# A nanobody against a CheC-like domain, mutation by mutation

The surface this nanobody covered on its target, a CheC-like protein domain-containing protein, was mostly helical. Leucine, valine and phenylalanine side chains lay among asparagines and glutamines, with several lysines on one helix and in nearby loops. All structures and outcomes here were computed, so every change in binding is a prediction and not a measurement.

Target sequence: MTTEEIKDKRKEKWLEVIFMIEALGIEKDVVKNALETHIQKLESLKSVLVYEKKFGDIEKVENPMKGVKEAYSQVVEVKLFAKDMFTLVNIVLVYGPSAVEILGPDRKEIALDEVQNLANLLAGVVHQFAAAGAGGIIISPERK

Starting nanobody: EVQLVESGGGLVQAGGSLRLSCVASGINISDHLTAWYRQPPGNERDWVATIYRGLTFYADSVKGRFTVSRDNAKNTLYLQMNSLEPEDTATYYCWDLEEDIWGQGTLVTVSS

This is the structural model for those sequences.
Amino acid sequence: MTTEEIKDKRKEKWLEVIFMIEALGIEKDVVKNALETHIQKLESLKSVLVYEKKFGDIEKVENPMKGVKEAYSQVVEVKLFAKDMFTLVNIVLVYGPSAVEILGPDRKEIALDEVQNLANLLAGVVHQFAAAGAGGIIISPERK
Amino acid sequence: EVQLVESGGGLVQAGGSLRLSCVASGINISDHLTAWYRQPPGNERDWVATIYRGLTFYADSVKGRFTVSRDNAKNTLYLQMNSLEPEDTATYYCWDLEEDIWGQGTLVTVSS
Repeated sequence: MTTEEIKDKRKEKWLEVIFMIEALGIEKDVVKNALETHIQKLESLKSVLVYEKKFGDIEKVENPMKGVKEAYSQVVEVKLFAKDMFTLVNIVLVYGPSAVEILGPDRKEIALDEVQNLANLLAGVVHQFAAAGAGGIIISPERK
Repeated sequence: EVQLVESGGGLVQAGGSLRLSCVASGINISDHLTAWYRQPPGNERDWVATIYRGLTFYADSVKGRFTVSRDNAKNTLYLQMNSLEPEDTATYYCWDLEEDIWGQGTLVTVSS
């Protein structure tokens, strides 16, 4: 933990967030290694600073899906800074956190073009999954 | 030195096609989230398409006409642009999430 780096990122108004990231798999060691590798990649991003990681215990999950009697789950709580909203949204897409909490800053100026790009990316993601028949959500016509 | 270099832009008639390339050097982008953006004349950069592993996402304005892909052996990101319209006129940029770097851009001009 680098106290000075954390202070600098708060002064620079980087987004300070907590991710909860879960891994699920048939074998304990596979789950543990996959989650650790996943977080190491997150830490390697130039636009991200991870300053705390807290791995939970590996938990057994009974009948997690049809045809699977048992699996193992592990959750990691990750505290990080993301440079900007582009970074935050893209790492959410890549790392698939089950929960996101934003700790600060309380207020941040965002340019209108950045907001437009984020909105269009979100719409594109929603339409991609709706077109694939993910079910249960708004279905957009594909003919556009 | 880590670089992204776009190429393949040019002048094309409406209804035509172009394929843009973005060659990465100094890094391996095979497992990176990478994206195409475009900047129309006098405007800001607009998101066009994203690729991450086997997942592709498109802005609604280009869906069905553009295809993003990656050749890992050549460390190259592609944008296949079909059914081009004058509104597609822009400088096209590639971007890599992990390094947070942009290419210098390649100009596409679509005439009516």

Residues are numbered sequentially along each chain, not by an antibody scheme. Mutations were always in the nanobody, and each variant was compared with the baseline, the best design up to that point.

## 1. Asp31Leu + Tyr52Phe + Tyr58Leu

Asp31, in CDR1, made a salt bridge and a backbone hydrogen bond with target Lys41. In CDR2, Tyr52 rested against target Val94 and Tyr58 grazed target Gly124. The variant came out behind in the prediction.

Phe52 and Leu58 kept the old contacts, but Leu31 only brushed Lys41, and the nanobody's Leu97 left target Leu45. Losing the charge pair may have mattered, though no mutation was tested alone.

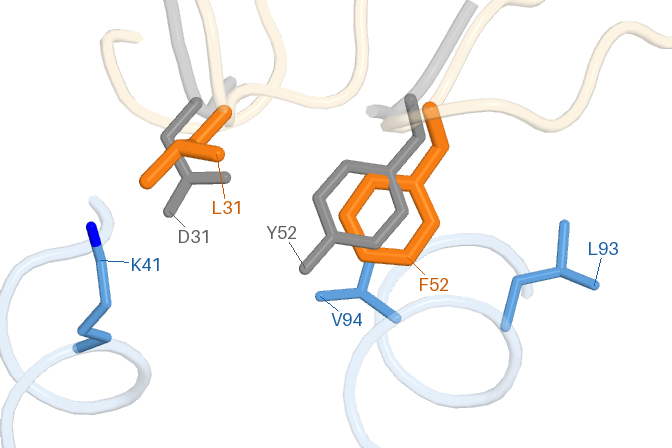
Tyr52Phe and Asp31Leu near target Lys41, Leu93 and Val94, with old side chains gray, new ones orange and target residues blue. The close-ups each come from a single predicted structure, whose polar contacts are dashed; only those that persist from model to model count as bonds in the text.

## 2. His32Asp + Gly54Ser + Glu98Trp

His32 in CDR1 and Gly54 in CDR2 had no lasting target contact. Glu98, in CDR3, hydrogen-bonded to target Ser44, touched Leu45 and paired backbone to backbone with Lys46. The calculation favored this variant, and it became the baseline.

Trp98 kept those interactions, added packing against target Lys41 and Val94, and hydrogen-bonded to the Lys41 backbone. Asp32 formed a salt bridge with the same lysine, while Ser54 stayed free. The broad indole or the new charge pair could each have helped.

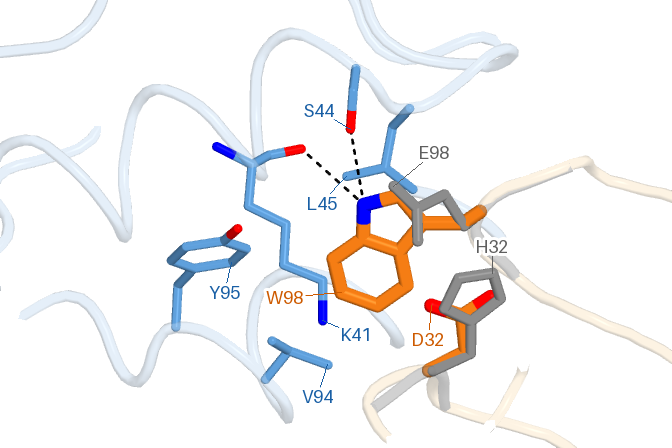
Glu98Trp and His32Asp with target Lys41, Ser44, Leu45 and Val94.

## 3. Thr50Arg

Thr50, in CDR2, made only glancing contact with target Leu121. Arginine here brought a large predicted loss.

The complex could not be modelled reliably. A long, charged side chain probably had neither room nor a partner beside the leucine.

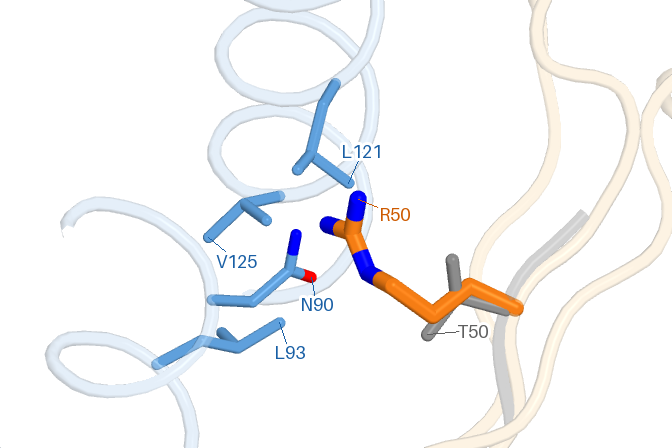
Thr50Arg overlaid on the baseline pose, near target Asn90, Leu93, Leu121 and Val125.

## 4. Thr50Lys

The same threonine at the edge of target Leu121 was changed to lysine. This variant fell far behind in the prediction.

Again no dependable binding arrangement emerged. Both results suggest that a lightly touching residue can occupy a space unsuited to length and positive charge.

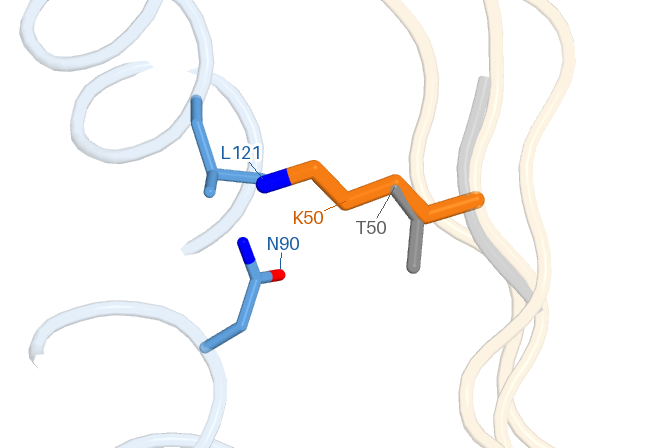
Thr50Lys overlaid on the baseline pose, near target Asn90 and Leu121.

## 5. Trp98Met

Trp98 lay across target Lys41, Leu45 and Val94, with hydrogen bonds to Lys41, Ser44 and Lys46. Methionine was disfavored by the calculation.

Only the backbone pairing with Lys46 survived, and the nanobody's Asp32 lost its salt bridge. Hydrophobicity alone seemed insufficient, since methionine lacks the indole's flat face and hydrogen-bond donor.

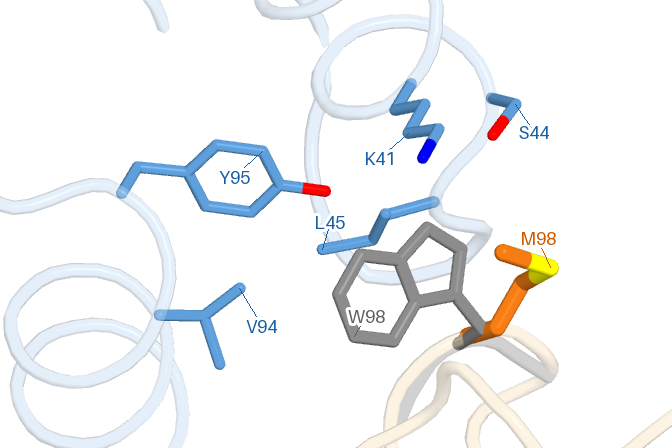
Trp98Met beside target Lys41, Ser44, Leu45 and Val94.

## 6. Asp32His + Arg53Gly

Asp32 formed a salt bridge with target Lys41, while Arg53 in CDR2 had no persistent partner. The result was a predicted gain, and both mutations entered the baseline.

Neither the restored His32 nor Gly53 held a target contact, so the contacts do not explain the gain. The salt bridge from position 32 was evidently dispensable in this combination.

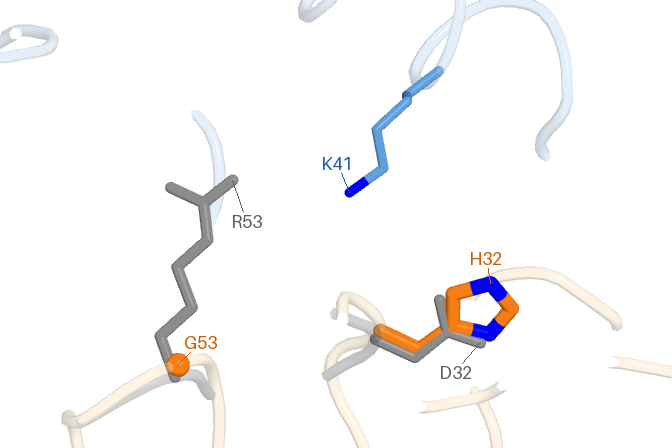
Asp32His and Arg53Gly, shown with target Lys41.

## 7. Leu55Ile + Phe57Glu + Trp95Ser

In CDR2, Leu55 touched target Phe129, and Phe57 covered Val125, Gln128 and Phe129. Trp95 in CDR3 leaned on target Phe86 and Asn90. The calculation strongly disfavored the combination.

Its placement on the target was uncertain. Putting a charge against a largely nonpolar patch and removing a large ring were both plausible causes.

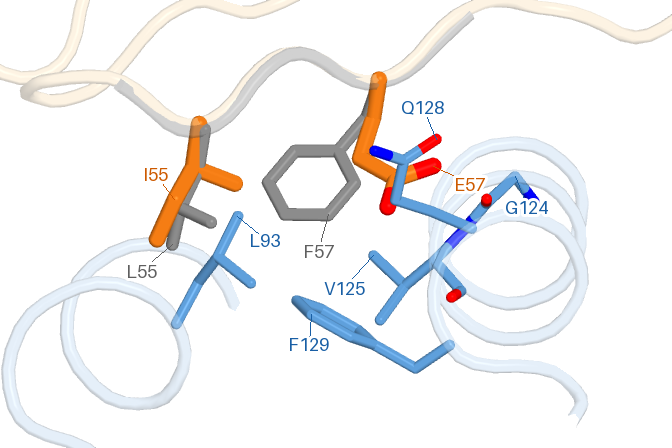
Phe57Glu and Leu55Ile overlaid on the baseline pose, near target Val125, Gln128 and Phe129.

## 8. Tyr58Phe + Leu97Met

Tyr58 skimmed target Gly124, and Leu97 in CDR3 sat against target Leu45 and Asn90. The pair produced a large predicted loss.

Phe58 still grazed Gly124, and Met97 extended its reach to target Ile91 and Val94. However, the nanobody's Trp98 lost Val94, and its Asp100 lost a hydrogen bond to target Ser47. Methionine may have displaced its loop neighbors, although the missing hydroxyl at 58 could also have contributed.

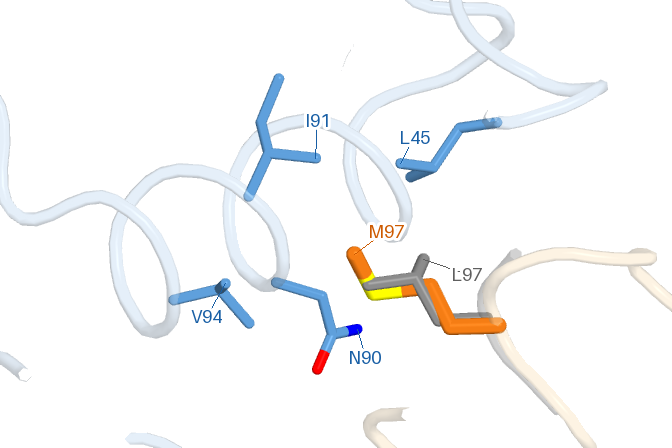
Leu97Met among target Leu45, Asn90, Ile91 and Val94.

## 9. Leu55Tyr + Phe57Tyr + Leu97Tyr

Leu55 and Phe57 shared the patch around target Phe129, while Leu97 met target Leu45 and Asn90. With tyrosine at all three, the design came out far behind in the prediction.

No trustworthy complex was found. Added bulk or buried hydroxyls may have been responsible, but the positions could not be judged separately.

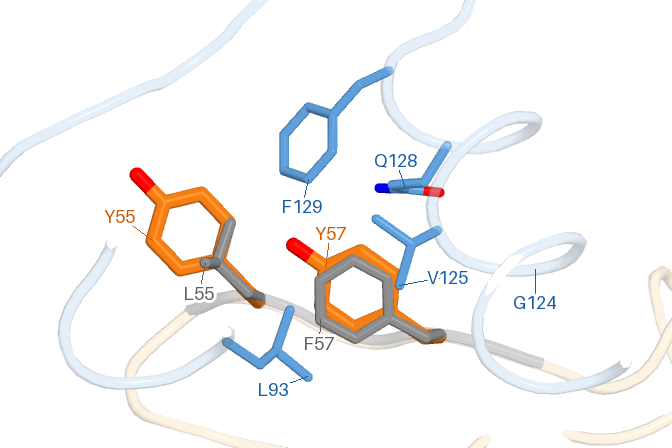
Phe57Tyr and Leu55Tyr overlaid on the baseline pose, near target Leu93, Val125, Gln128 and Phe129.

## 10. Asp31Asn + Leu33Glu

Asp31 paired with target Lys41, and its CDR1 neighbor Leu33 nestled against target Asn90, Leu93 and Val94. The variant was heavily disfavored by the calculation.

The model gave no reliable contacts. Asparagine cannot form a salt bridge, and glutamate would bring a charge to a mostly hydrophobic spot, so either could have hurt.

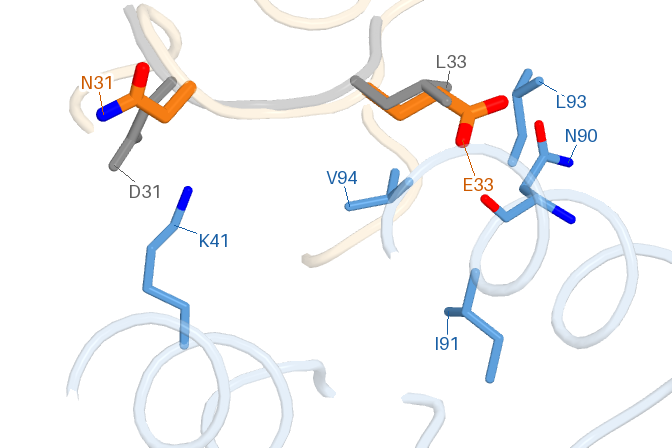
Leu33Glu and Asp31Asn overlaid on the baseline pose, near target Lys41, Asn90, Leu93 and Val94.

## 11. Asp100Thr

Asp100, in CDR3, hydrogen-bonded to target Ser47 and formed a salt bridge with target Lys83. A large predicted loss followed its replacement by threonine.

The binding geometry became uncertain. Threonine can hydrogen-bond but carries no charge, which points to the Lys83 pairing as a likely anchor.

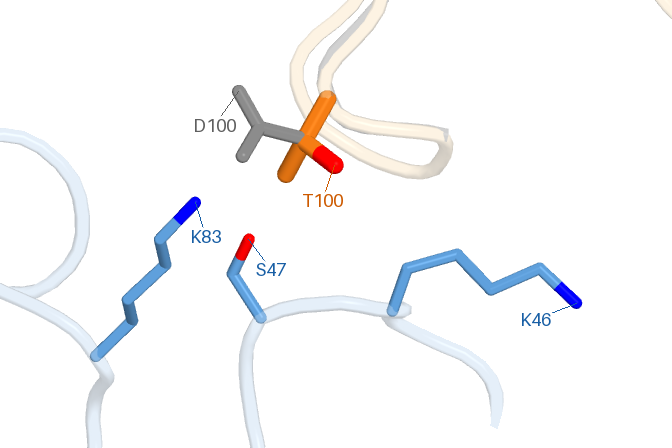
Asp100Thr overlaid on the baseline pose, near target Lys46, Ser47 and Lys83.

## 12. Trp98Glu

Trp98, spanning target Lys41, Ser44, Leu45 and Val94, was returned to the starting glutamate. The reversion came out behind in the prediction.

Glu98 gained a salt bridge to Lys41 and kept Leu45 and the Lys46 backbone pairing, but gave up Ser44 and Val94. Elsewhere, target Phe86 traded contact with the nanobody's Trp95 for its Trp47, and Asp100 lost its bond to target Ser47. This single change supported a real contribution from Trp98, whose broad fit apparently outweighed a charge pair.

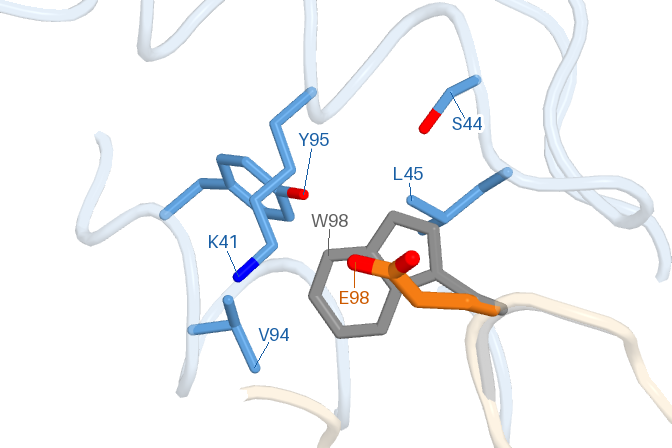
Trp98Glu beside target Lys41, Ser44, Leu45 and Val94.

## 13. Tyr52Thr + Trp95Asn

Tyr52 touched target Val94, and Trp95 lay against target Phe86 and Asn90. The calculation disfavored this pair by a wide margin.

The nanobody could not be placed with confidence. Swapping two aromatic rings for small polar groups probably left gaps at the interface.

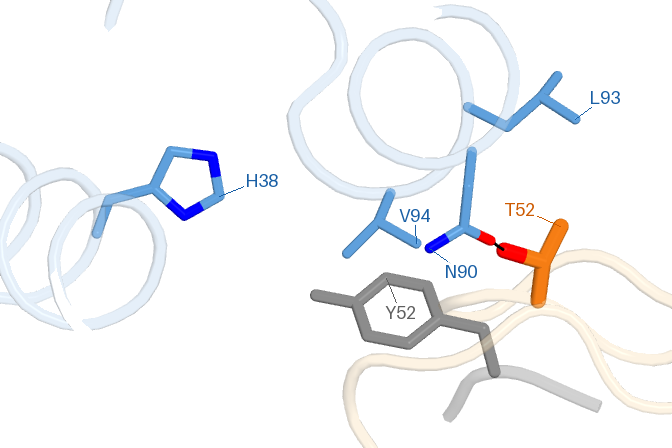
Tyr52Thr near target His38, Asn90, Leu93 and Val94.

## 14. Tyr52Leu + Trp98Gln

Both Tyr52 and Trp98 reached target Val94, and the tryptophan also covered Lys41, Ser44 and Leu45. The outcome was a predicted loss.

Leu52 retained Val94. Gln98 kept Leu45 and the bonds to Ser44 and Lys46, but not Lys41 or Val94. The nanobody's Asp31, Leu97 and Asp100 also shed contacts. This resembled the other tryptophan replacements, though Leu52 may have shared the cost.

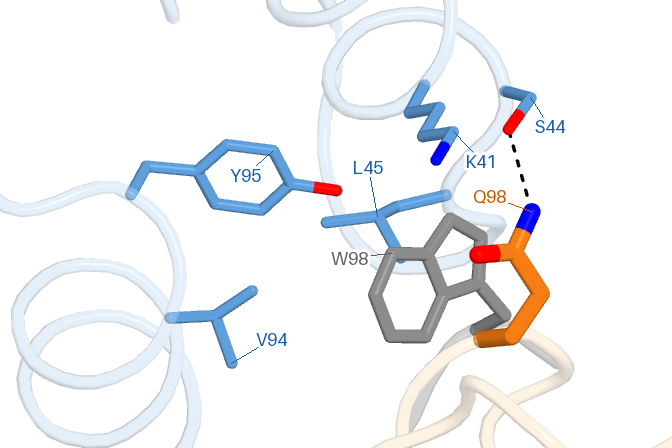
Trp98Gln beside target Lys41, Ser44, Leu45 and Val94.

## 15. Leu55Pro + Glu99Gln + Asp100Trp

Leu55 contacted target Phe129. In CDR3, Glu99 rested on target Lys46, and Asp100 engaged target Ser47 and Lys83. The prediction put this variant far behind.

No convincing pose resulted. Removing two negative charges near lysines fitted the Asp100Thr result, but tryptophan's bulk or the proline could also have interfered.

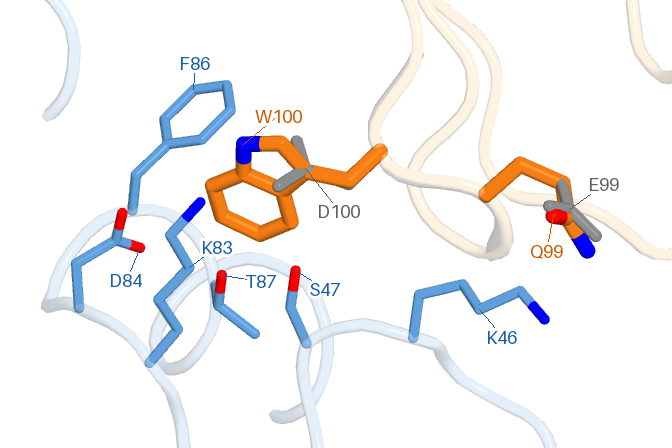
Asp100Trp and Glu99Gln overlaid on the baseline pose, near target Lys46, Ser47 and Lys83.

## 16. Asp31Gly + Leu97Glu

Asp31 held target Lys41, while Leu97 adjoined target Leu45 and Asn90. Together the mutations gave a large predicted loss.

The modelled complex was unreliable. Glycine removed a charged partner for the lysine, and glutamate put a carboxylate in a hydrophobic position, each a plausible penalty.

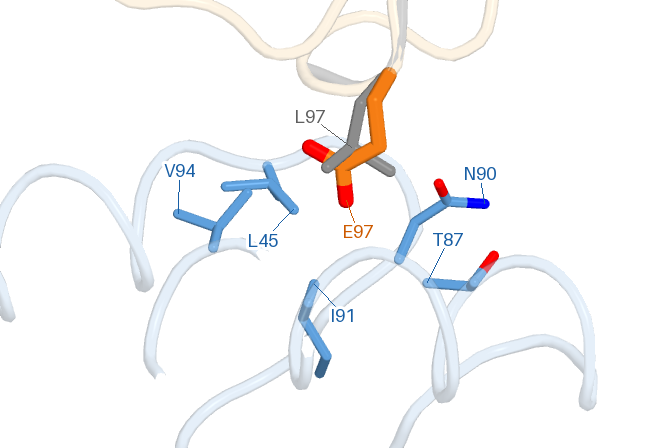
Leu97Glu overlaid on the baseline pose, near target Leu45, Asn90, Ile91 and Val94.

## 17. Leu97Val

Leu97, in contact with target Leu45 and Asn90, was shortened to valine. The calculation strongly disfavored the change.

The interface could no longer be modelled with confidence. Valine is hydrophobic too, but shorter and branched nearer the backbone. Alongside the variants containing methionine, tyrosine and glutamate, this suggested a site sensitive to shape.

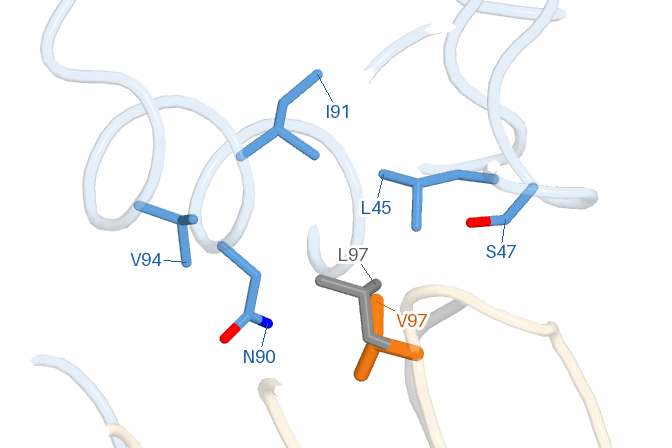
Leu97Val near target Leu45, Asn90, Ile91 and Val94.

## 18. Phe57Pro

Phe57 covered target Val125, Gln128 and Phe129. Proline came out ahead in the prediction and joined the baseline.

Pro57 settled against target Gly124 and Val125. The nanobody's Ser54 gained a backbone hydrogen bond to target Gln128, and Leu55 added target Leu93 and Val125, while framework Asp60 lost its bond to target His127. The compact, rigid proline may have let CDR2 sit closer to the helix.

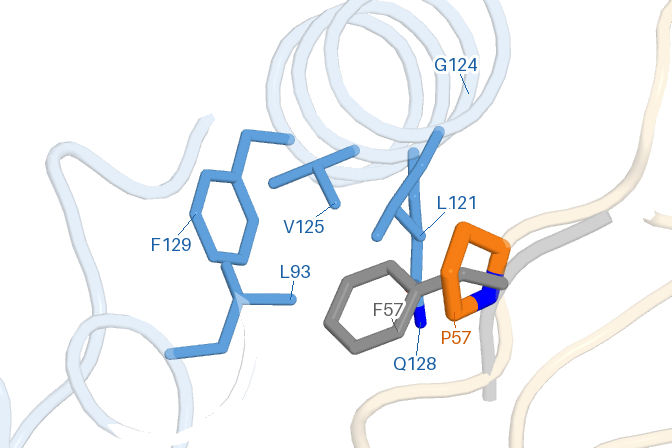
Phe57Pro near target Gly124, Val125, Gln128 and Phe129.

## The final design and what this target wants

The best design carried Arg53Gly + Gly54Ser + Phe57Pro + Glu98Trp and came out far ahead of the start in the prediction, with a confidently modelled interface.

Final nanobody: EVQLVESGGGLVQAGGSLRLSCVASGINISDHLTAWYRQPPGNERDWVATIYGSLTPYADSVKGRFTVSRDNAKNTLYLQMNSLEPEDTATYYCWDLWEDIWGQGTLVTVSS

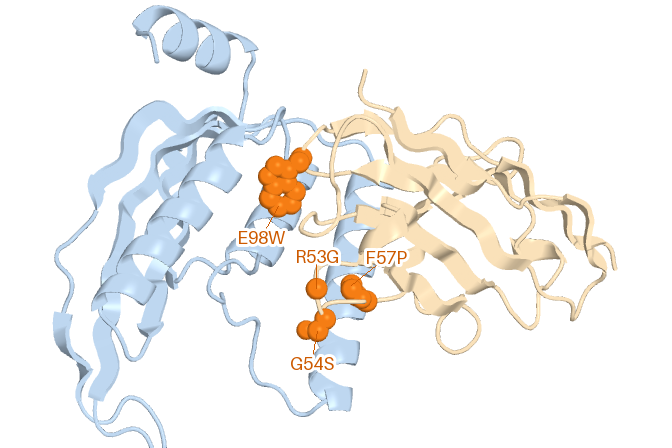
The final complex, with the target pale blue, the nanobody pale orange and side chains that differ from the start as orange spheres.

The predictions favored a closely fitted CDR3: leucine at 97 against target Leu45, Asn90 and Ile91, tryptophan at 98 spanning target Lys41 to Val94, and aspartate at 100 facing target Ser47 and Lys83. In CDR2 they favored a small residue at 50, here threonine, and proline at 57, with Leu55 on the target's hydrophobic patch and Ser54 and Thr56 bonding to target Gln128.

Support was less direct for Asp31 at target Lys41, Leu33 and Tyr52 at target Val94, and Trp95 at target Phe86, because these were only mutated in combinations. Framework Tyr37, Arg45 and Trp47 contacted target Phe86, Asn117 and Leu121, respectively, but were never varied.

The calculations argued against long, positively charged side chains at 50, reshaping Leu97, shrinking Trp98 and neutralizing Asp100. Overall, they favored hydrophobic side chains of the right shape over the target's nonpolar patches, with acidic partners placed for Lys41 and Lys83.